# Reading side-chain swaps in a minibinder for a fatty acid dehydratase

The target is 3-hydroxydecanoyl-[acyl-carrier-protein] dehydratase, an enzyme of bacterial fatty acid synthesis. The site lies toward the end of its chain, where strands, loops and a short helical stretch present a mix of nonpolar and charged side chains.

Target sequence: MVDKRESYTKEDLLASSRGELFGPQGPQLPAPNMLMMDRVVKMTEDGGKYGKGFVEAELDITPDQWFFGCHFIGDPVMPGCLGLDAMWQLVGFYLGWLGGEGKGRALGVGEVKFSGQVLPTAKKVTYRIHFKRVINRRLVMGIADGEVLVDGQHIYAADELKVGLFKDASSF

Starting binder, 84 residues: GDDDMTREELKELFILFVRVLIAETPSPEGLRDAVQDLLDAAYEVYEEFFDDDDDDDDDEREEFMQSLRDMLNEMLREFEAANQ

The predicted pose of the binder on its target:
């Protein structure tokens, strides 16, 4: 049984990455260094712009984070694709929070717009996920819109992030 | 409503789901069983979203399920042929 909390610490997210948060059949977050948030600050079933679920999470930014050292040498900027993946990570996390079972896989995304950047001088990235559709039956799938903010400024928008949870084929 | 699930949207979701199943399933036998179970699950999901719509719900459901069945069986046949 999933213990549904409204927030989760870094320790909790690390437990998720080890399969220790939502049970052995629940989805996992990636481990560092692919884990793209430090905490979840809000989880609700009835929030968001559609009233069908909401997640807010945060990543603290420091100049010594791994991606600044390689992306790019002499021109450090957080890759936009890591922000996109963070949003997929959170859609999968929400499905596990609802008790969904299986391994998370991105199914796709609609339009993604990048209108700003995360530089080493930033303090905090915020992710907001607004669920539009949730299927939590023998099939487990979610569709959500996402936004990314850096220090309160909107920098990314994604329409219809799609994630499914997958069991073994024999488990359908 | 403007944000309501459409039948085409739901069908596209199931197709995307099956594409991942194909990539993850090691045998044609396992995939055939999963596709049949998915069709049963799709029926349940369809009824959750579209039951009680209008007077021709049964006709639309039958068309949806047949279209989905045809597409998924074609994907399965292609997978089975590729593994001969």
């Amino acid at each position: 049984m999933v213990d549904k909390r409204e927030s989760y610490t870094k320790e909790d997210l690390l437990a998720s990455s080890r399969g220790e948060l939502f049970g052995p059949q629940g989805p996992q977050l990636p481990a560092p260094n692919m884990l793209m948030m430090d905490r979840v600050v809000k989880m609700t079933e009835d929030g968001g712009k559609y009233g069908k679920g909401f997640v807010e999470a945060e990543l603290d930014i420091t100049p010594d984070q791994w991606f600044f050292g390689c992306h790019f040498i002499g021109d450090p900027v957080m890759p936009g694709c890591l922000g996109l993946d963070a949003m997929w990570q959170l859609v999968g996390f929400y499905l596990g929070w609802l008790g969904g079972e299986g391994k998370g896989r991105a199914l796709g995304v609609g339009e993604v717009k990048f209108s700003g950047q995360v530089l080493p001088t930033a303090k905090k990235v915020t992710y907001r996920i607004h669920f539009k559709r949730v299927i939590n039956r023998r099939l487990v799938m979610g569709i959500a819109d996402g936004e990314v903010l850096v220090d309160g400024q909107h920098i990314y928008a994604a329409d219809e992030l799609k994630v499914g949870l997958f069991k073994d084929a024999s488990s359908f | 409503g403007d944000d309501d699930m459409t039948r085409e949207e739901l069908k596209e979701l199931f197709i995307l789901f099956v594409r991942v199943l194909i990539a993850e399933t090691p045998s044609p036998e396992g995939l055939r069983d999963a596709v049949q179970d998915l069709l049963d699950a799709a029926y349940e999901v369809y009824e959750e979203f579209f039951d009680d719509d209008d007077d021709d719900d049964d006709d639309e459901r039958e068309e949806f399920m047949q279209s989905l069945r045809d597409m998924l069986n074609e994907m399965l046949r292609e997978f089975e042929a590729a593994n001969q």

All structures and binding outcomes here are computed predictions, not laboratory measurements. Every swap is in the binder, and each mutant is compared with the parent, the best design up to that point.

## 1. A34Y

Binder A34, in helix 2, touches target A169. What happens when it becomes tyrosine?

Result: The mutant is expected to be a much stronger binder and becomes the parent. Y34 reaches both target A169 and S170, while binder L38 trades target L139 for F172. The ring probably covers surface that a methyl group cannot reach.

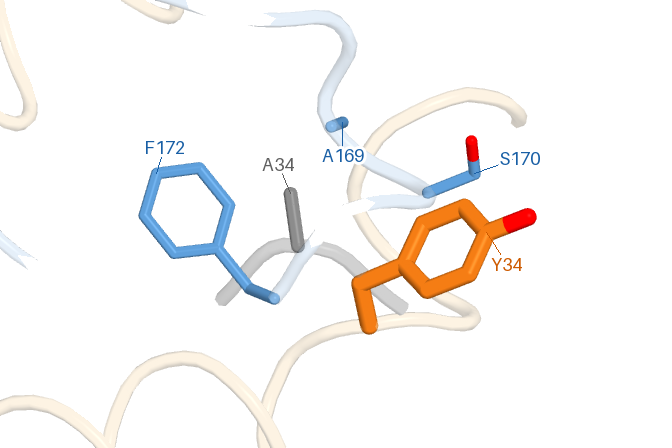
A34Y near target A169, S170 and F172, with the old side chain gray, the new one orange and target residues blue. These views use one predicted model apiece and draw its polar contacts as dashes; a bond that most other predictions lack is treated as absent in the text.

## 2. D3E

Binder D3, in the opening loop, hydrogen-bonds through its backbone to target R133. Does a longer acid matter?

Result: A weaker binder is expected, so D3 stays. E3 keeps the bond and touches target Y50, while binder L21 loses target F172. These contacts do not clearly explain the decline.

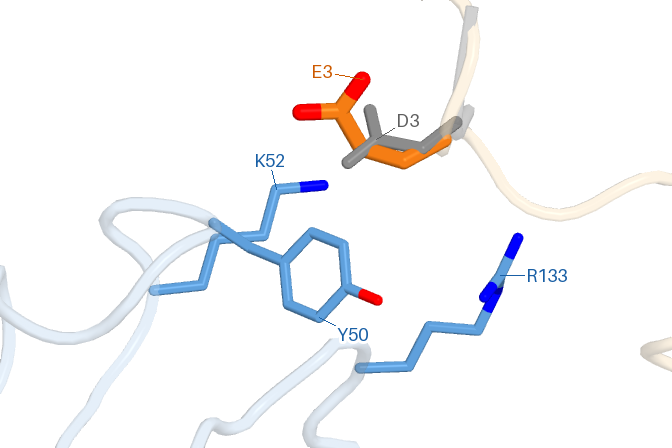
D3E with target Y50, K52 and R133.

## 3. D4K/V45F/E48D

Binder D4 makes a backbone hydrogen bond to target R133. In helix 2, V45 touches target I135, R137 and L139, and E48 forms a salt bridge with R137. How does changing all three play out?

Result: This mutant is expected to be a much weaker binder, and the parent stands. The binder shifts, K4 and D48 find no lasting partners, and F45 retains only target I135. Lost polar contacts and added bulk could both contribute.

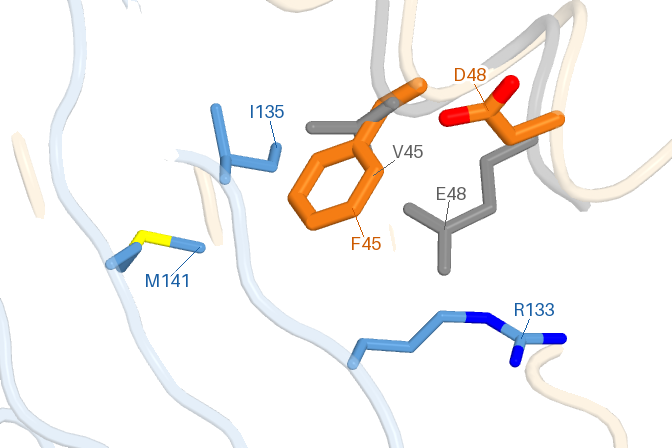
V45F/E48D near target R133, I135 and M141, with the old binder overlaid on the new pose.

## 4. E24R/D40N/E48P

Binder E24 and E48 form salt bridges with target R105 and R137, and the backbone of D40 hydrogen-bonds to target R138. What follows from replacing these acids?

Result: Expect a much weaker binder; the swaps are dropped. In a shifted pose, R24 reaches target F166 and the K167 backbone but sits near the like charge of R105. N40 and P48 make no stable contact. Repulsion, lost salt bridges and proline's strain on a helix are all plausible causes.

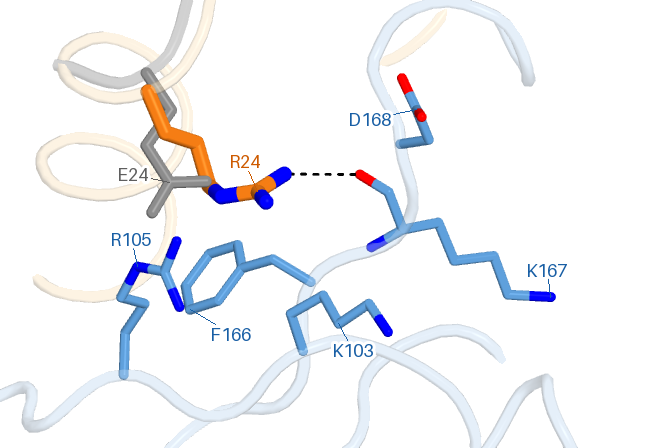
E24R with target K103, R105, F166, K167 and D168.

## 5. D3Y/L16I/F49S

Binder D3 bonds to target R133, L16 in helix 1 touches target K162, and F49 in helix 2 rests against target I135. What does this combination do?

Result: It is expected to be a weaker binder and is set aside. Y3 touches target Y50 and K132 and hydrogen-bonds to K52 and E160. I16 moves to target L107, and S49 bonds to R133. These gains may not repay losing the ring against I135 and binder E9's salt bridge with R133.

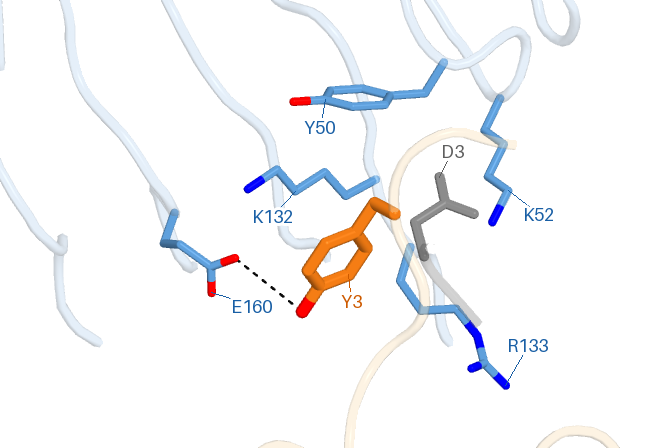
D3Y with target Y50, K52, K132, R133 and E160.

## 6. E48W

Binder E48 pairs with the positive charge of target R137. How does a large aromatic side chain compare?

Result: With tryptophan, the design is expected to be a weaker binder, so E48 remains. W48 lies against R137 but cannot form a salt bridge, suggesting that charge pairing is worth more here than added surface.

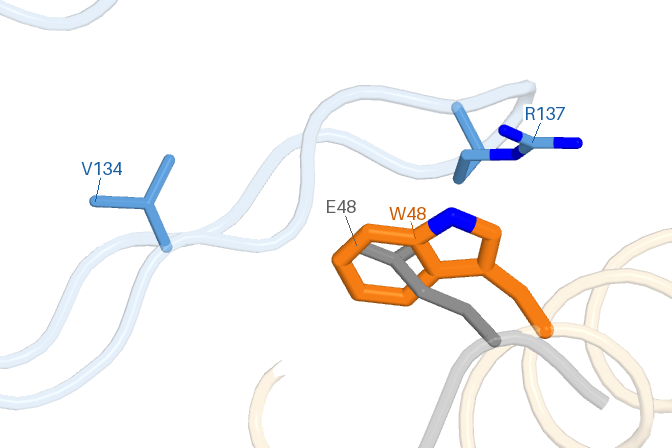
E48W with target V134 and R137.

## 7. Y34Q/L38S/A41L

Along helix 2, binder Y34 touches target A169 and S170, L38 touches F172, and A41 touches R138 and L139. What if the first two become smaller and more polar while the third grows?

Result: A much weaker binder is expected, leaving the parent unchanged. Q34 hydrogen-bonds to the target A169 backbone, S38 has no consistent partner, and L41 keeps only target R138. Reduced nonpolar coverage is a likely cause, though no swap is isolated.

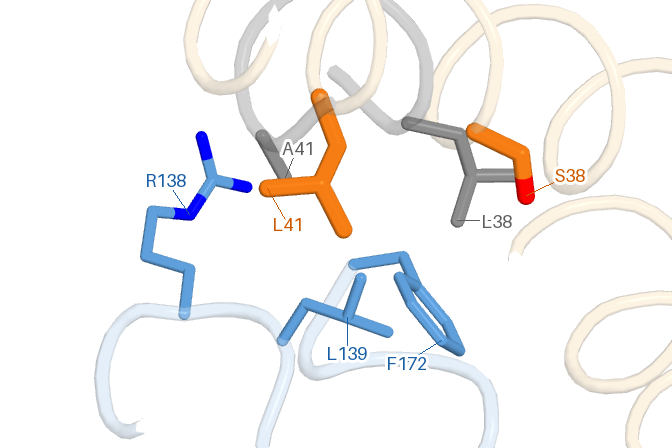
A41L and L38S near target R138, L139 and F172.

## 8. D3Q/L13P/F17Y

Binder D3 bonds to target R133. In helix 1, L13 meets target M141, I143 and K162, while F17 meets L139, M141, F166 and F172. How does the interface respond?

Result: The mutant is expected to be a much weaker binder and is not kept. The binder moves, Q3 disengages, and P13 loses target K162. Y17 gains a hydrogen bond to the target L165 backbone but loses F172. Proline may distort helix 1, although the other swaps could share responsibility.

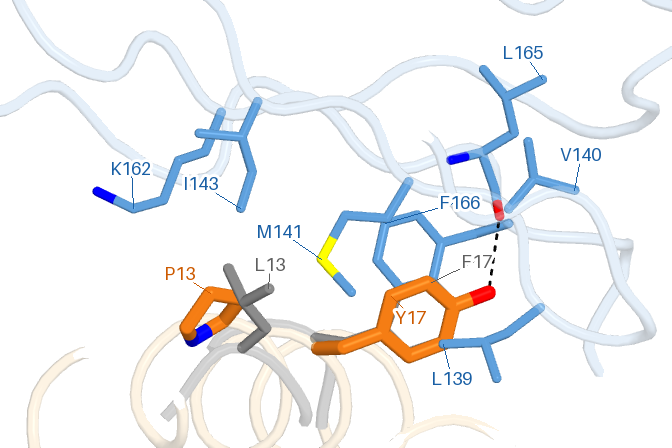
F17Y and L13P with target L139, V140, M141, I143, K162, L165 and F166.

## 9. L21Y

Binder L21, in helix 1, nestles against target F166 and F172. What does tyrosine do among these rings?

Result: L21Y is expected to be a much weaker binder, so leucine stays. Y21 touches target A169 instead, and the binder shifts, pulling D3, D4 and M5 off target R133. The larger, more polar side chain probably fits leucine's space poorly.

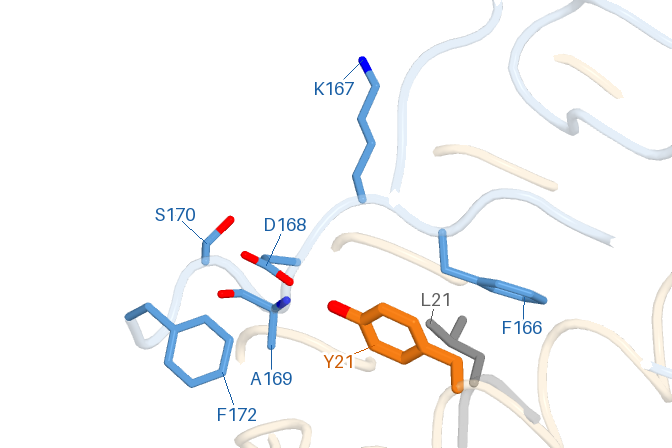
L21Y with target F166, K167, D168, A169, S170 and F172.

## 10. M5L/E9L/L31Q

Binder M5, in the opening loop, leans on target R133, and E9 in helix 1 forms a salt bridge with it. L31 in helix 2 only grazes target A169. What comes of swapping them together?

Result: The design is expected to be a much weaker binder and is discarded. It cannot be placed reliably on the target, so its contacts are unknown. Removing the E9 charge is one possible cause.

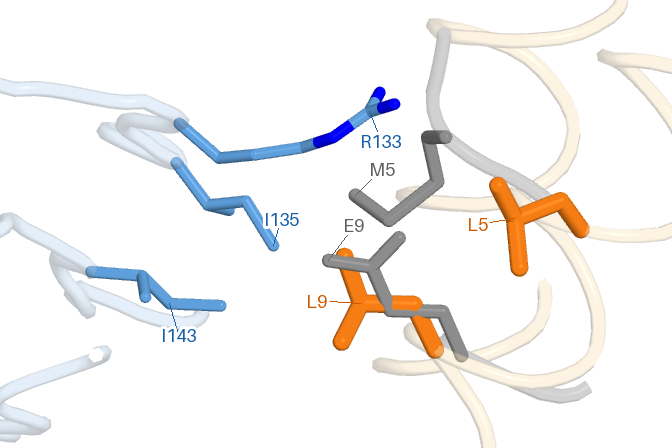
E9L and M5L near target R133, I135 and I143.

## 11. M5L/F17M/E44R

Binder M5 touches target R133, and F17 touches L139, M141, F166 and F172. Binder E44, in helix 2, touches target R137 and forms a salt bridge with R138. What is the joint effect?

Result: The expectation is a much weaker binder, and the parent is retained. In a displaced pose, L5 keeps target R133 while M17 loses F172. R44 reaches F172 but brings positive charge beside target R138. Both that repulsion and the missing ring may count.

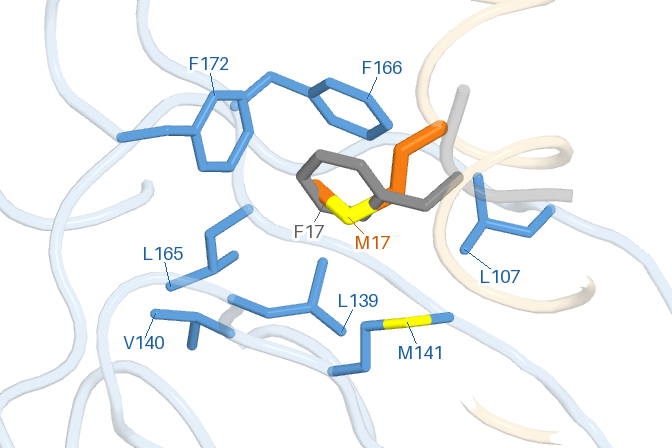
F17M with target L107, L139, V140, M141, L165, F166 and F172.

## 12. E9G/L13F/L21F

In helix 1, binder E9 pairs with target R133, L13 touches M141, I143 and K162, and L21 touches F166 and F172. How do a glycine and two phenylalanines fare?

Result: They are expected to make a much weaker binder, and none is kept. No trustworthy arrangement emerges, so explanations are tentative. Glycine removes a charge and tends to loosen helices, and the rings may crowd the interface.

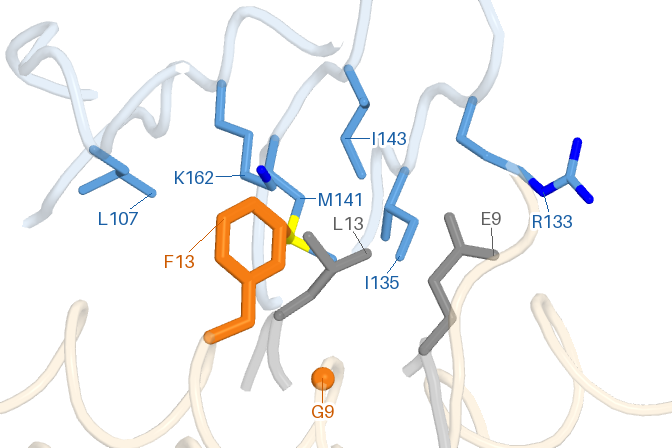
L13F and E9G near target L107, R133, I135, M141, I143 and K162.

## 13. L13I

Binder L13 sits against target M141, I143 and K162. Does it matter if its isomer takes over?

Result: L13I is expected to be a much weaker binder, so L13 stays. I13 keeps target M141 but trades I143 and K162 for L139, while binder Y34 loses target A169 and S170. Isoleucine branches closer to the backbone, which may alter how the helix seats.

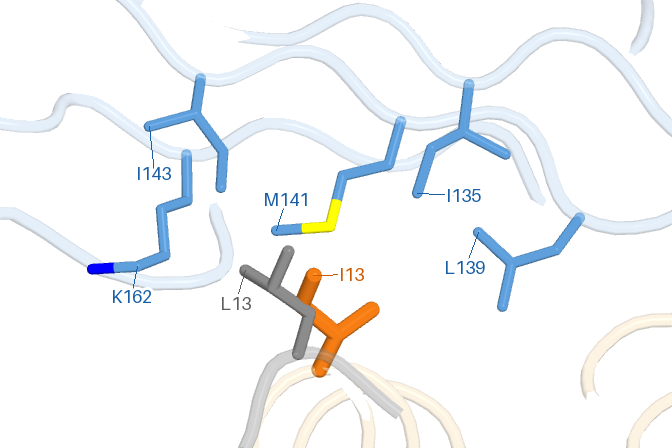
L13I with target I135, L139, M141, I143 and K162.

## 14. G1N/E44D/E48D

Binder G1 has no regular target partner. E44 touches target R137 and pairs with R138, while E48 pairs with R137. What happens with shorter acids and a new first residue?

Result: This mutant is expected to be a stronger binder and becomes the parent. N1 remains free, D44 touches R137 without the R138 salt bridge, and D48 keeps its bridge to R137. Binder F17 gains target L165, and Y34 hydrogen-bonds to the target K167 backbone. Subtle reseating may help, but no single swap can be credited.

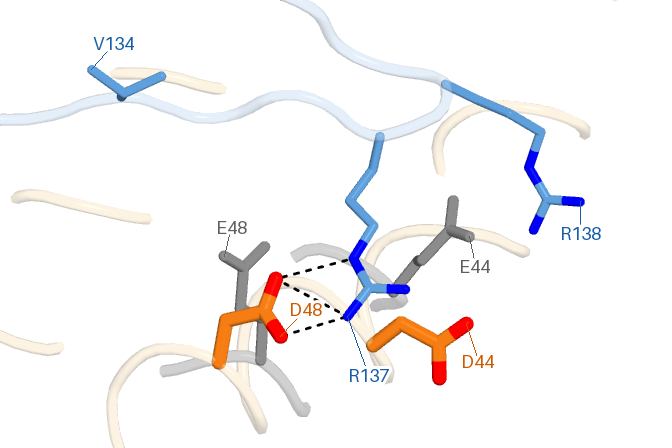
E44D and E48D with target V134, R137 and R138.

## 15. V45F

Binder V45 lies against target I135 and R137. What does phenylalanine do on its own?

Result: A much weaker binder is expected, and valine stays. F45 touches the same partners, but binder D4 and E9 lose their bonds to target R133. The bulk may disturb neighboring parts of the interface, though the local contacts show no clear cause.

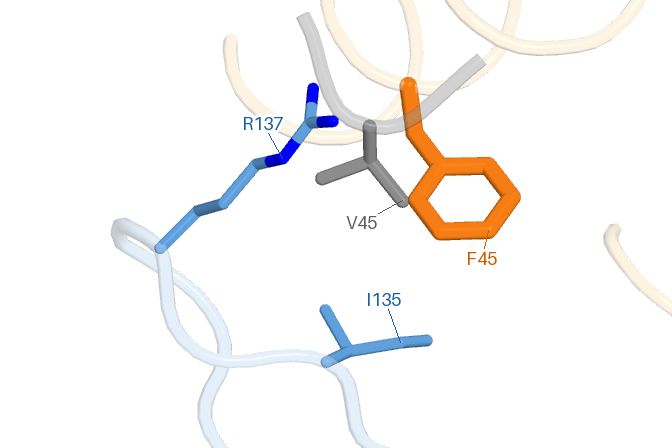
V45F with target I135 and R137.

## 16. L21Y/D44E/V45F

Binder L21 touches target F166, D44 touches R137, and V45 touches I135 and R137. How do the two rings behave alongside a longer acid?

Result: The combination is expected to be a much weaker binder and is dropped. It docks differently: Y21 bonds to target R138, E44 pairs with R137, and F45 meets R133, I135 and I143. Each ring has already been unfavorable alone, so poor fit is a reasonable inference.

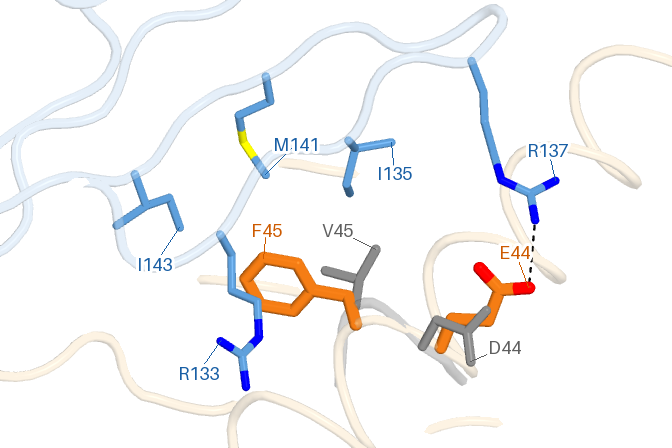
V45F and D44E near target R133, I135, R137, M141 and I143, with the old binder overlaid on the new pose.

## 17. D4K/D44E/V45F

Binder D4 bonds through its backbone to target R133, D44 touches R137, and V45 touches I135 and R137. What if lysine accompanies the longer acid and the ring?

Result: This too is expected to be a much weaker binder, so the parent holds. The binder shifts, K4 and E44 lack stable contacts, and F45 keeps only target I135. V45F could account for much of the loss, given its effect alone.

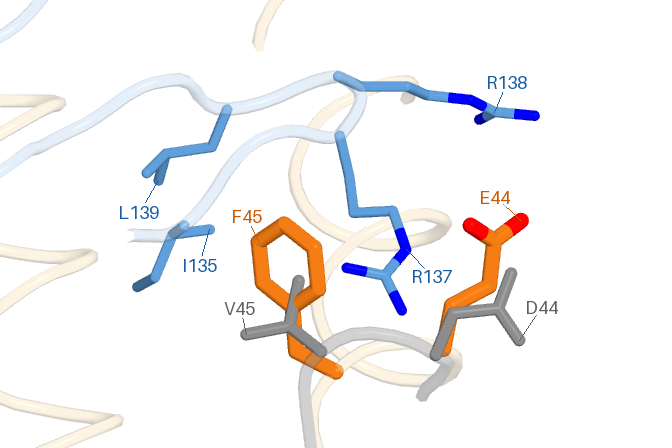
V45F and D44E with target I135, R137, R138 and L139.

## The best design

Mutant 14 is the best overall, carrying G1N/A34Y/E44D/E48D. It is expected to be a much stronger binder than the starting design, and its interface is modelled with confidence.

Final sequence: NDDDMTREELKELFILFVRVLIAETPSPEGLRDYVQDLLDAAYDVYEDFFDDDDDDDDDEREEFMQSLRDMLNEMLREFEAANQ

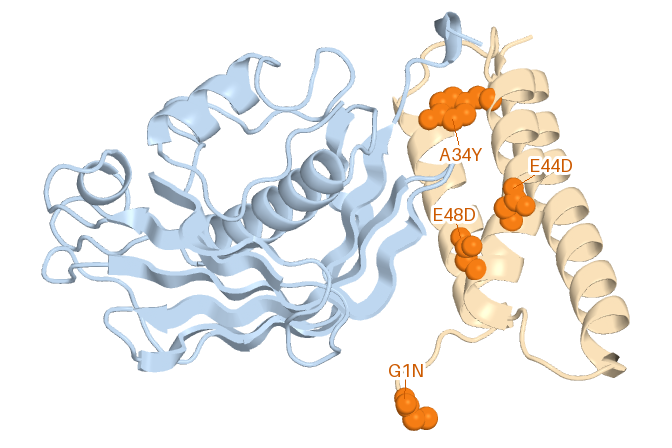
The final complex, with the target pale blue, the binder pale orange and side chains that differ from the start as orange spheres.

## What this target wants

The predictions favor a closely fitted nonpolar center. Binder L13, F17, V20 and L21 cover target L107, L139, M141, I143, L165 and F166, with leucine preferred to isoleucine at 13 and to tyrosine at 21. On helix 2, they favor tyrosine over alanine at 34, beside target K167, A169 and F172, and compact valine at 45, against target I135.

Around that center, the favored designs set acids against arginines: binder E9 with target R133, E24 with R105, D37 with R138 and D48 with R137. The backbone of binder D3 and D4 also holds target R133. Aspartates at 44 and 48 are favored only as part of a combined change.

The predictions argue against tyrosine at 21, phenylalanine at 45, tryptophan at 48 and glutamate at 3. They also discourage positive charges facing the target's arginines and proline or glycine within the helices, though that evidence comes from mutants with several swaps.